Reading a minibinder's interface with a bacterial monooxygenase

The starting design is a 90-residue minibinder that lays its first strand alongside a strand of its target, an antibiotic biosynthesis monooxygenase from the Terrabacteria group. A binder helix rests against the neighboring target helices. The structures here are computed, as is every judgment of whether a change strengthens, weakens or preserves binding, and nothing is measured.

Target sequence: MFVHMSIHHPKPGKSEDLIASMHRFGSALEGAAGLREVHTLKDSRTGKLIGLAIWESEEAFRAGVSAARSAVENDPLEDWEEASEGFWLSKV

Starting design: MMRMLRYRFTPDGFRIVFEINGKTYILELRGNRLIFRRADSPDAVEVPTNAPIRALRRLVVKLMDAVVENDEEKVREVLLEIAEEVRRSR

Predicted complex (target, then binder):
């Protein structure tokens, strides 16, 4: 199991733009071989947004992810978020 | 073989952690300094820069994509683009 996770801190008034971008990323992943789950999540207490993709393997992630990057490559995320961070996680 | 381990972007900088052939590297913008080093070494290449953070962030995103795709030539090309961006801004 391999998990691709991101945490995004939207700018005031920009949450919907950021959510739309994260949805385009997730939609571009749908149907990829070895993708188990993909979700856009909101921390209801803080407003942080979390992108979560669960893969059968890192190899499946590498093979599947480039289409999703293309779907959002021109999105001006720096105009929509204050900060972001990302994690490439293996099960222990 | 290359892979991403972690990224963080903030209003005033970034920190990117990635692995090439089992060795962990850190590329970081802190204040007006771009820092590149191995995680297991105190030695670092530090370069002062006035490059716009927006421009550096875009190049760093390209770098991360190249690492994920395991494209060594592209990683080298983007690292050179980052170095040139820093040089032009001095």
């Amino acid at each position: 199991m391999f998990v691709h996770m991101s945490i995004h801190h939207p700018k005031p008034g920009k949450s919907e733009d950021l959510i739309a971008s994260m949805h385009r990323f997730g939609s571009a992943l749908e149907g990829a071989a070895g993708l188990r789950e993909v979700h856009t999540l909101k921390d209801s207490r803080t407003g942080k947004l979390i992108g979560l993709a669960i893969w059968e393997s890192e190899e499946a992630f590498r093979a599947g992810v480039s289409a999703a990057r293309s779907a959002v490559e021109n999105d001006p995320l720096e105009d929509w978020e204050e900060a972001s961070e990302g994690f490439w996680l293996s099960k222990v | 073989m290359m892979r991403m381990l972690r990224y963080r972007f903030t209003p005033d900088g970034f920190r990117i952690v990635f692995e090439i052939n089992g060795k962990t590297y850190i590329l970081e913008l802190r204040g007006n300094r771009l820092i590149f080093r191995r995680a297991d070494s105190p030695d670092a290449v530090e370069v002062p820069t006035n490059a716009p953070i927006r421009a550096l962030r875009r190049l760093v995103v390209k770098l991360m994509d190249a690492v994920v795709e395991n494209d060594e030539e592209k990683v080298r090309e983007v690292l050179l683009e980052i170095a040139e961006e820093v040089r032009r801004s001095r």

The binder's Tyr7 and Phe9 form backbone hydrogen bonds with the target's Gly86 and Ser84, while its Met4 lies against the target's Trp88. From the binder helix, Arg54 and Arg58 form salt bridges with target Glu78, and Asp65 with target Arg69. Each candidate carries substitutions in the binder and is compared with the working design, the best so far.

How would you rate aspartate in place of Met2: helpful, harmful or neutral? Result: very harmful to predicted binding. Met2 makes a backbone hydrogen bond to the target's Arg62, but the candidate cannot be placed on the target with confidence. Aspartate keeps that backbone, so the trouble presumably comes from its short, charged side chain.

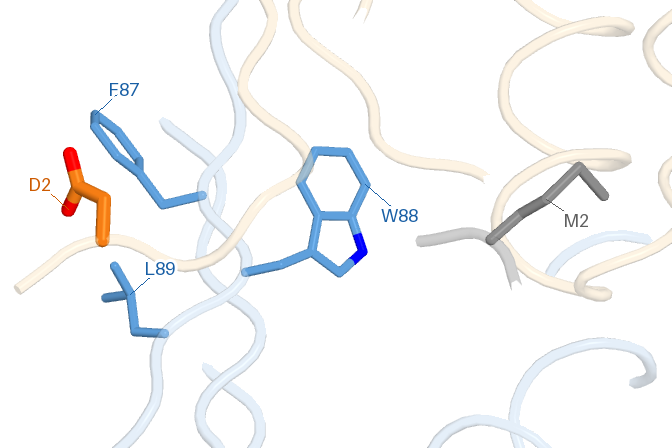
Aspartate in place of Met2, overlaid on the earlier pose near target Phe87, Trp88 and Leu89, with the old side chain gray, the new one orange and target residues blue. Only one of the repeated predictions is pictured each time, with dashes for its possible hydrogen bonds; the text follows the consensus of the predictions, so the two can differ.

What is the combined impact of valine in place of Met4, tyrosine in place of Leu5, serine in place of Ala55 and glycine in place of Asp65? Result: predicted binding strength decreases. Val4 still meets the target's Trp88, and Tyr5 gains a backbone hydrogen bond to it. Position 55 remains without a steady contact, while Gly65 gives up the salt bridge to target Arg69. No single substitution can be blamed, and the starting design stays.

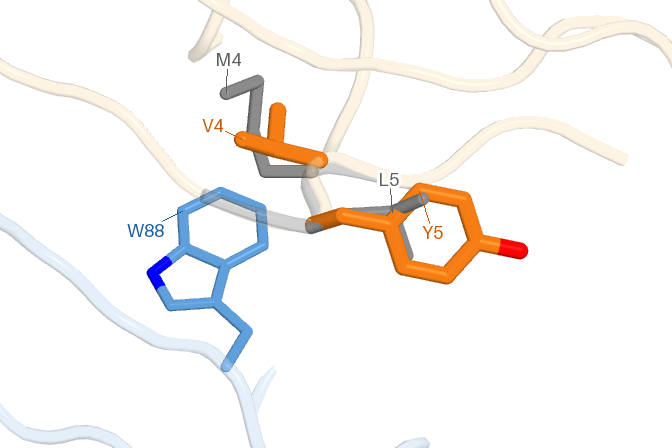
Tyrosine in place of Leu5 and valine in place of Met4, with target Trp88.

With histidine in place of Phe9, which way does binding move? Result: upward, in the prediction. His9 keeps the backbone bond to the target's Ser84, adds a further hydrogen bond to it, and sits against target Ala83 and Ser84. A ring with polar nitrogens plausibly suits the serine hydroxyl. This becomes the working design.

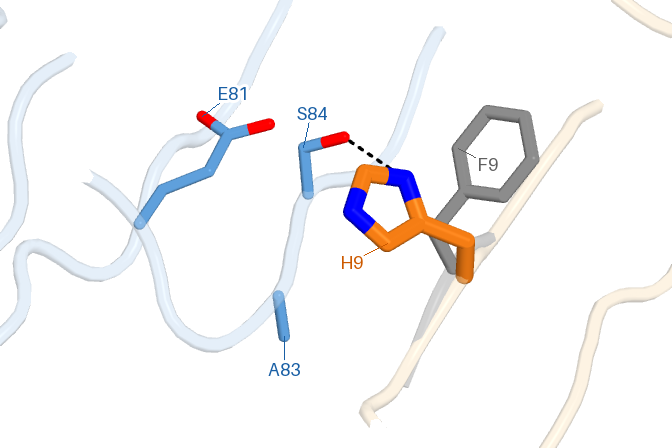
Histidine in place of Phe9, with target Glu81, Ala83 and Ser84.

Would you regret ordering alanine in place of Leu5? Result: probably, since predicted binding gets much worse. Leu5 only grazes the target's Gly86, Phe87 and Trp88, yet without it no reliable pose emerges. Such light contacts do not explain the loss, though leucine's bulk may support the binder's own strand.

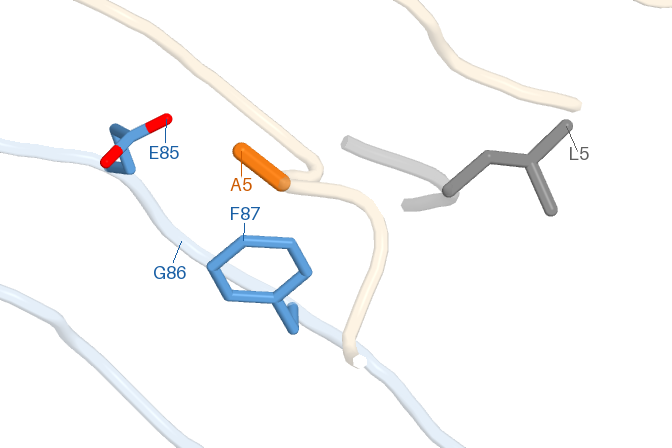
Alanine in place of Leu5, overlaid on the earlier pose beside target Glu85, Gly86 and Phe87.

Is binding better with isoleucine in place of Asn70? Result: no, it is predicted to be worse. This loop position goes from brushing the target's Arg62 to resting against it. However, binder Val68 loses its backbone bond to Arg62, and binder His9 loses its extra bond to target Ser84. The new packing seems a poor trade for those hydrogen bonds.

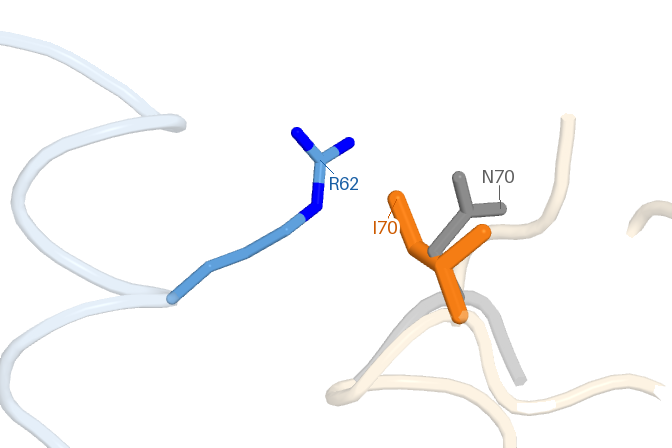
Isoleucine in place of Asn70, with target Arg62.

Does leucine in place of Met4 raise, lower or preserve binding? Result: it lowers predicted binding sharply. Met4 lies against the target's Trp88, whereas the leucine candidate has no dependable pose. Both residues are hydrophobic, so shape may be the issue: methionine's flexible, unbranched chain can settle against a tryptophan ring in ways leucine may not.

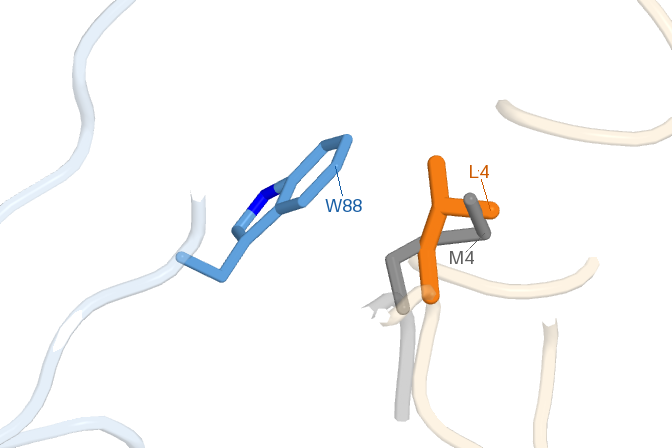
Leucine in place of Met4, with target Trp88.

Does serine in place of Tyr7 help, hurt or make no difference? Result: it helps predicted binding. Tyr7 spreads over the target's Ser84, Glu85, Gly86 and Trp88, and hydrogen bonds to Ser84. Ser7 covers less, but keeps the backbone pairing with Gly86 and the Trp88 contact, and adds a hydrogen bond to the Gly86 backbone. Binder Met64 now reaches Trp88, although His9 loses its extra bond to Ser84. The smaller side chain may let the surfaces fit more closely. The working design now carries Ser7 and His9.

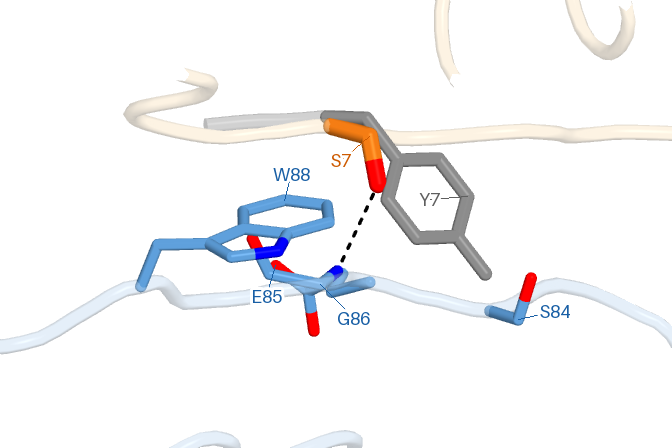
Serine in place of Tyr7, with target Ser84, Glu85, Gly86 and Trp88.

What impact does glycine in place of Asp65 have on its own? Result: predicted binding strength is essentially unaffected. The salt bridge and packing with the target's Arg69 dwindle to a faint touch. That charge pair appears dispensable, perhaps because water competes for it. With nothing gained, Asp65 stays.

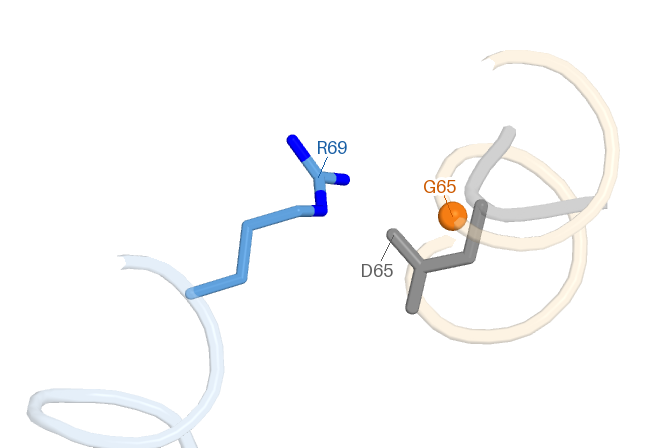
Glycine in place of Asp65, with target Arg69.

In the present working design, which way does aspartate in place of Met2 move binding? Result: steeply downward, by the computed comparison. The backbone bond to the target's Arg62 gives way to packing and a hydrogen bond with target Ser90. Binder Met4 leaves target Trp88, which binder Leu5 and Val68 touch instead. Together with the earlier attempt, this suggests that aspartate here unsettles how the strand sits.

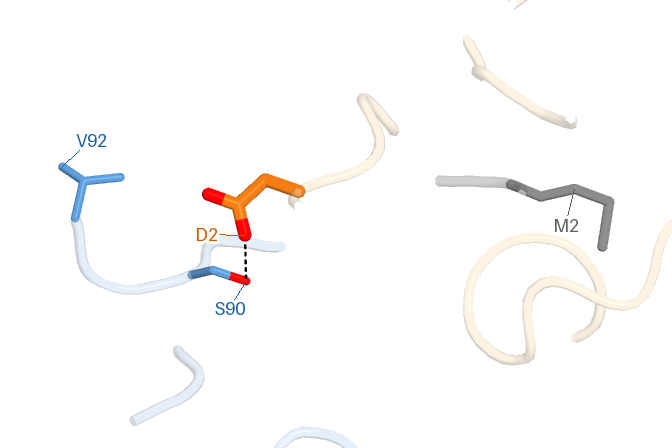
Aspartate in place of Met2, with the old binder overlaid on the new pose, beside target Ser90 and Val92.

Is aspartate in place of Val68 an order you would regret? Result: not really, as predicted binding is about the same. Asp68 retains valine's contact with the target's Phe61 and backbone bond to Arg62. It also touches target Val65, forms a salt bridge with Arg69 and hydrogen bonds to Trp88. The cost of stripping water from a charged group may cancel those gains. Val68 stays.

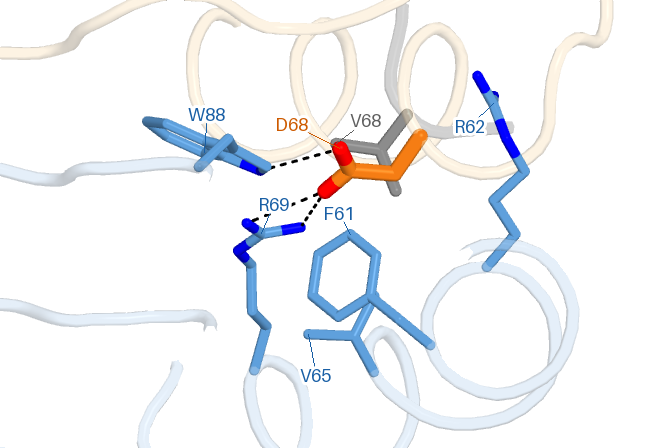
Aspartate in place of Val68, with target Phe61, Arg62, Val65, Arg69 and Trp88.

Is binding better with tyrosine in place of Leu5, serine in place of Arg6, phenylalanine in place of His9 and isoleucine in place of Pro11? Result: yes, it is predicted to be better. Tyr5 gains a backbone bond to the target's Trp88. Ile11 keeps proline's contact with target Glu82 and adds a backbone bond to it, possibly helped by the amide hydrogen that proline lacks. Phe9 preserves the pairing with target Ser84, Ser6 gives up arginine's packing on target Phe87, and binder Arg58 picks up a salt bridge to target Glu78. Longer strand pairing is a plausible explanation, but the credit belongs to the group. All four substitutions enter the working design.

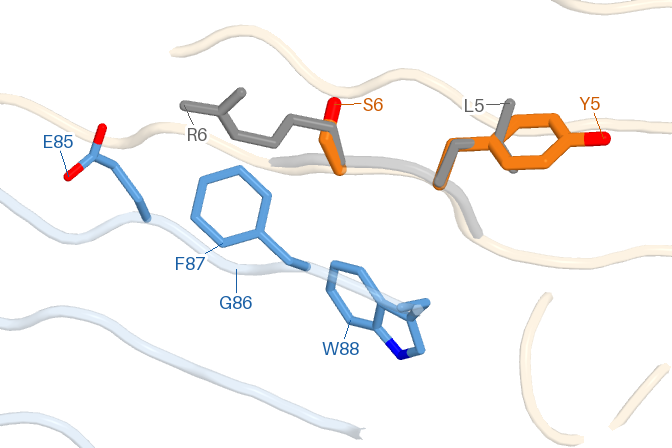
Serine in place of Arg6 and tyrosine in place of Leu5, with target Glu85, Gly86, Phe87 and Trp88.

Consider isoleucine in place of Val61: does it raise, lower or preserve binding? Result: it roughly preserves predicted binding. Either side chain only skims the target's Arg69, so the extra carbon finds little to do. The bridge from binder Arg58 to target Glu78 disappears without evident cost. Val61 stays.

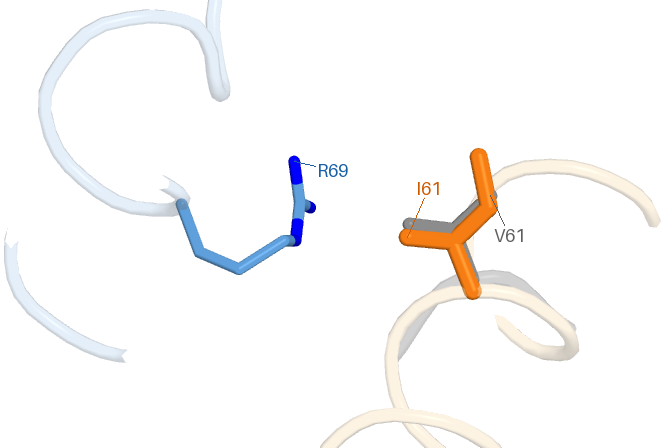
Isoleucine in place of Val61, with target Arg69.

Would you call serine in place of Arg54 helpful, harmful or neutral? Result: neutral in the prediction. Arg54 forms salt bridges with the target's Glu78 and Asp79, while serine scarcely reaches Glu78. Binder Arg58 loses its bridge too. These charge pairs look well matched but seem to add little. The working design keeps Arg54.

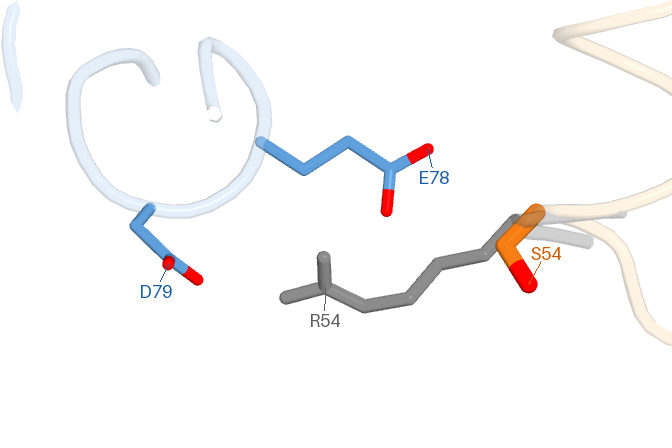
Serine in place of Arg54, with target Glu78 and Asp79.

What is the impact of tyrosine in place of Arg3, phenylalanine in place of Tyr5, lysine in place of Arg8 and methionine in place of Phe9? Result: predicted binding strength decreases greatly. Positions 5 and 9 keep their backbone pairing, and Lys8 still meets the target's Glu85. Tyr3, however, loses the salt bridge to target Glu58. Binder Met2 lets go of target Arg62, and binder Met4 and Ser7 come off target Trp88, though Phe5 now lies against it. The start of the strand seems to loosen, but the responsible substitution cannot be singled out.

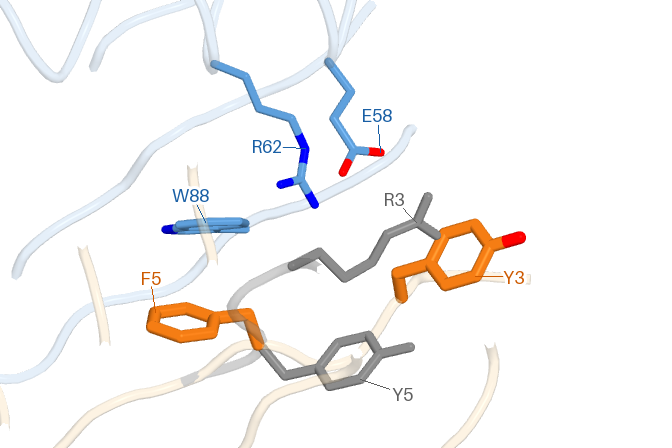
Phenylalanine in place of Tyr5 and tyrosine in place of Arg3, with target Glu58, Arg62 and Trp88.

Which way does binding go with arginine in place of Met4, histidine in place of Tyr5, valine in place of Arg8 and isoleucine in place of Val67? Result: far downward, as modelled. His5 pairs with and rests on the target's Trp88, Val8 keeps contact with target Glu85, and Ile67 gains a backbone bond to target Arg62. But Arg4 has no lasting contact, the binder shifts, and the links from its Met2 to Arg62 and its Arg3 to target Glu58 vanish. Losing methionine's packing on Trp88 may contribute, although this candidate does not isolate it.

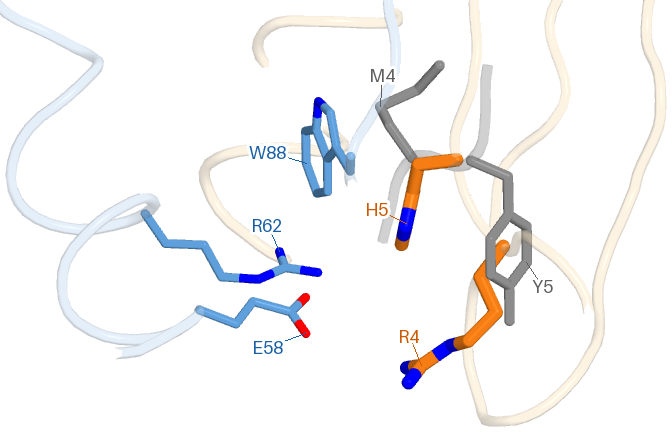
Histidine in place of Tyr5 and arginine in place of Met4, with target Glu58, Arg62 and Trp88.

Would you regret ordering glutamate in place of Met1, threonine in place of Met4, proline in place of Ser7 and tyrosine in place of Arg57? Result: probably, because predicted binding is much worse. In the working design, Met1 touches the target's Arg62, Met4 its Trp88, Ser7 its Gly86, and Arg57 its Glu78 and Glu81. The candidate yields no trustworthy pose. Proline is one suspect, since it cannot donate a backbone hydrogen bond and fits poorly within a paired strand, but the other substitutions may share the blame.

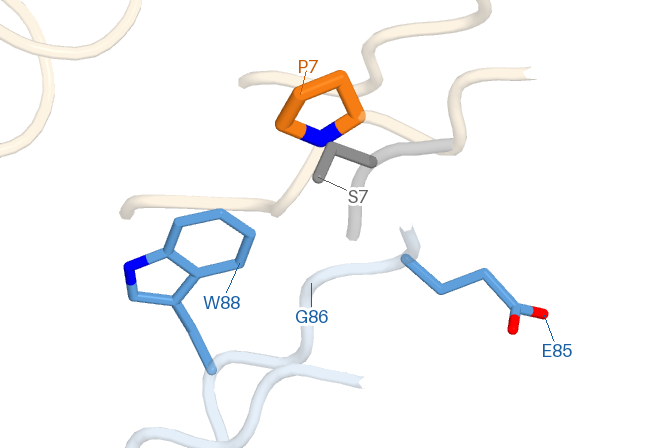
Proline in place of Ser7, overlaid on the earlier pose beside target Glu85, Gly86 and Trp88.

The best design overall differs from the start by Tyr5, Ser6, Ser7 and Ile11, with position 9 back at phenylalanine. It is predicted to bind far better than the starting design, and its modelled interface is confident.

Final design: MMRMYSSRFTIDGFRIVFEINGKTYILELRGNRLIFRRADSPDAVEVPTNAPIRALRRLVVKLMDAVVENDEEKVREVLLEIAEEVRRSR

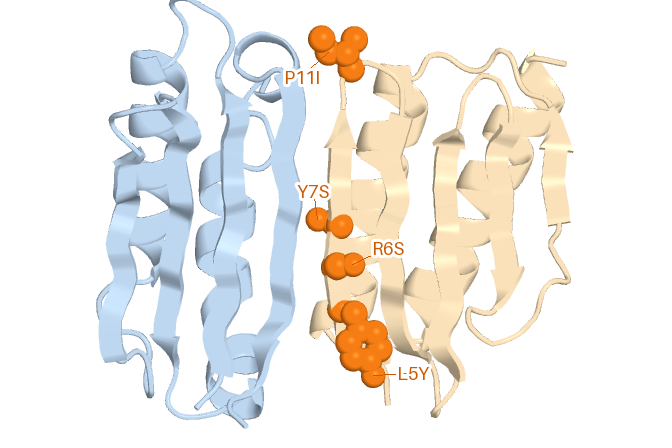
The final complex, with the target pale blue, the binder pale orange and side chains that differ from the start as orange spheres.

The predictions favor a binder strand whose positions 5, 7, 9 and 11 pair, backbone to backbone, with the target's Trp88, Gly86, Ser84 and Glu82. They favor a bulky residue at position 5, small polar serine over tyrosine at 7, and a ring at 9, where histidine wins as a single change and phenylalanine serves in the final combination. Isoleucine at 11 is supported only as part of that combination. They also favor keeping Met2, Arg3 and Met4 against the target's Arg62, Glu58 and Trp88, respectively. Every candidate that replaces Met4 fares worse.

The binder helix is more forgiving: removing the salt bridges at position 54 or 65, or adding one at 68, barely alters predicted binding. The substitutions to avoid, by these predictions, are aspartate at 2, leucine at 4, alanine at 5, isoleucine at 70 and, on less direct evidence, proline within the paired strand.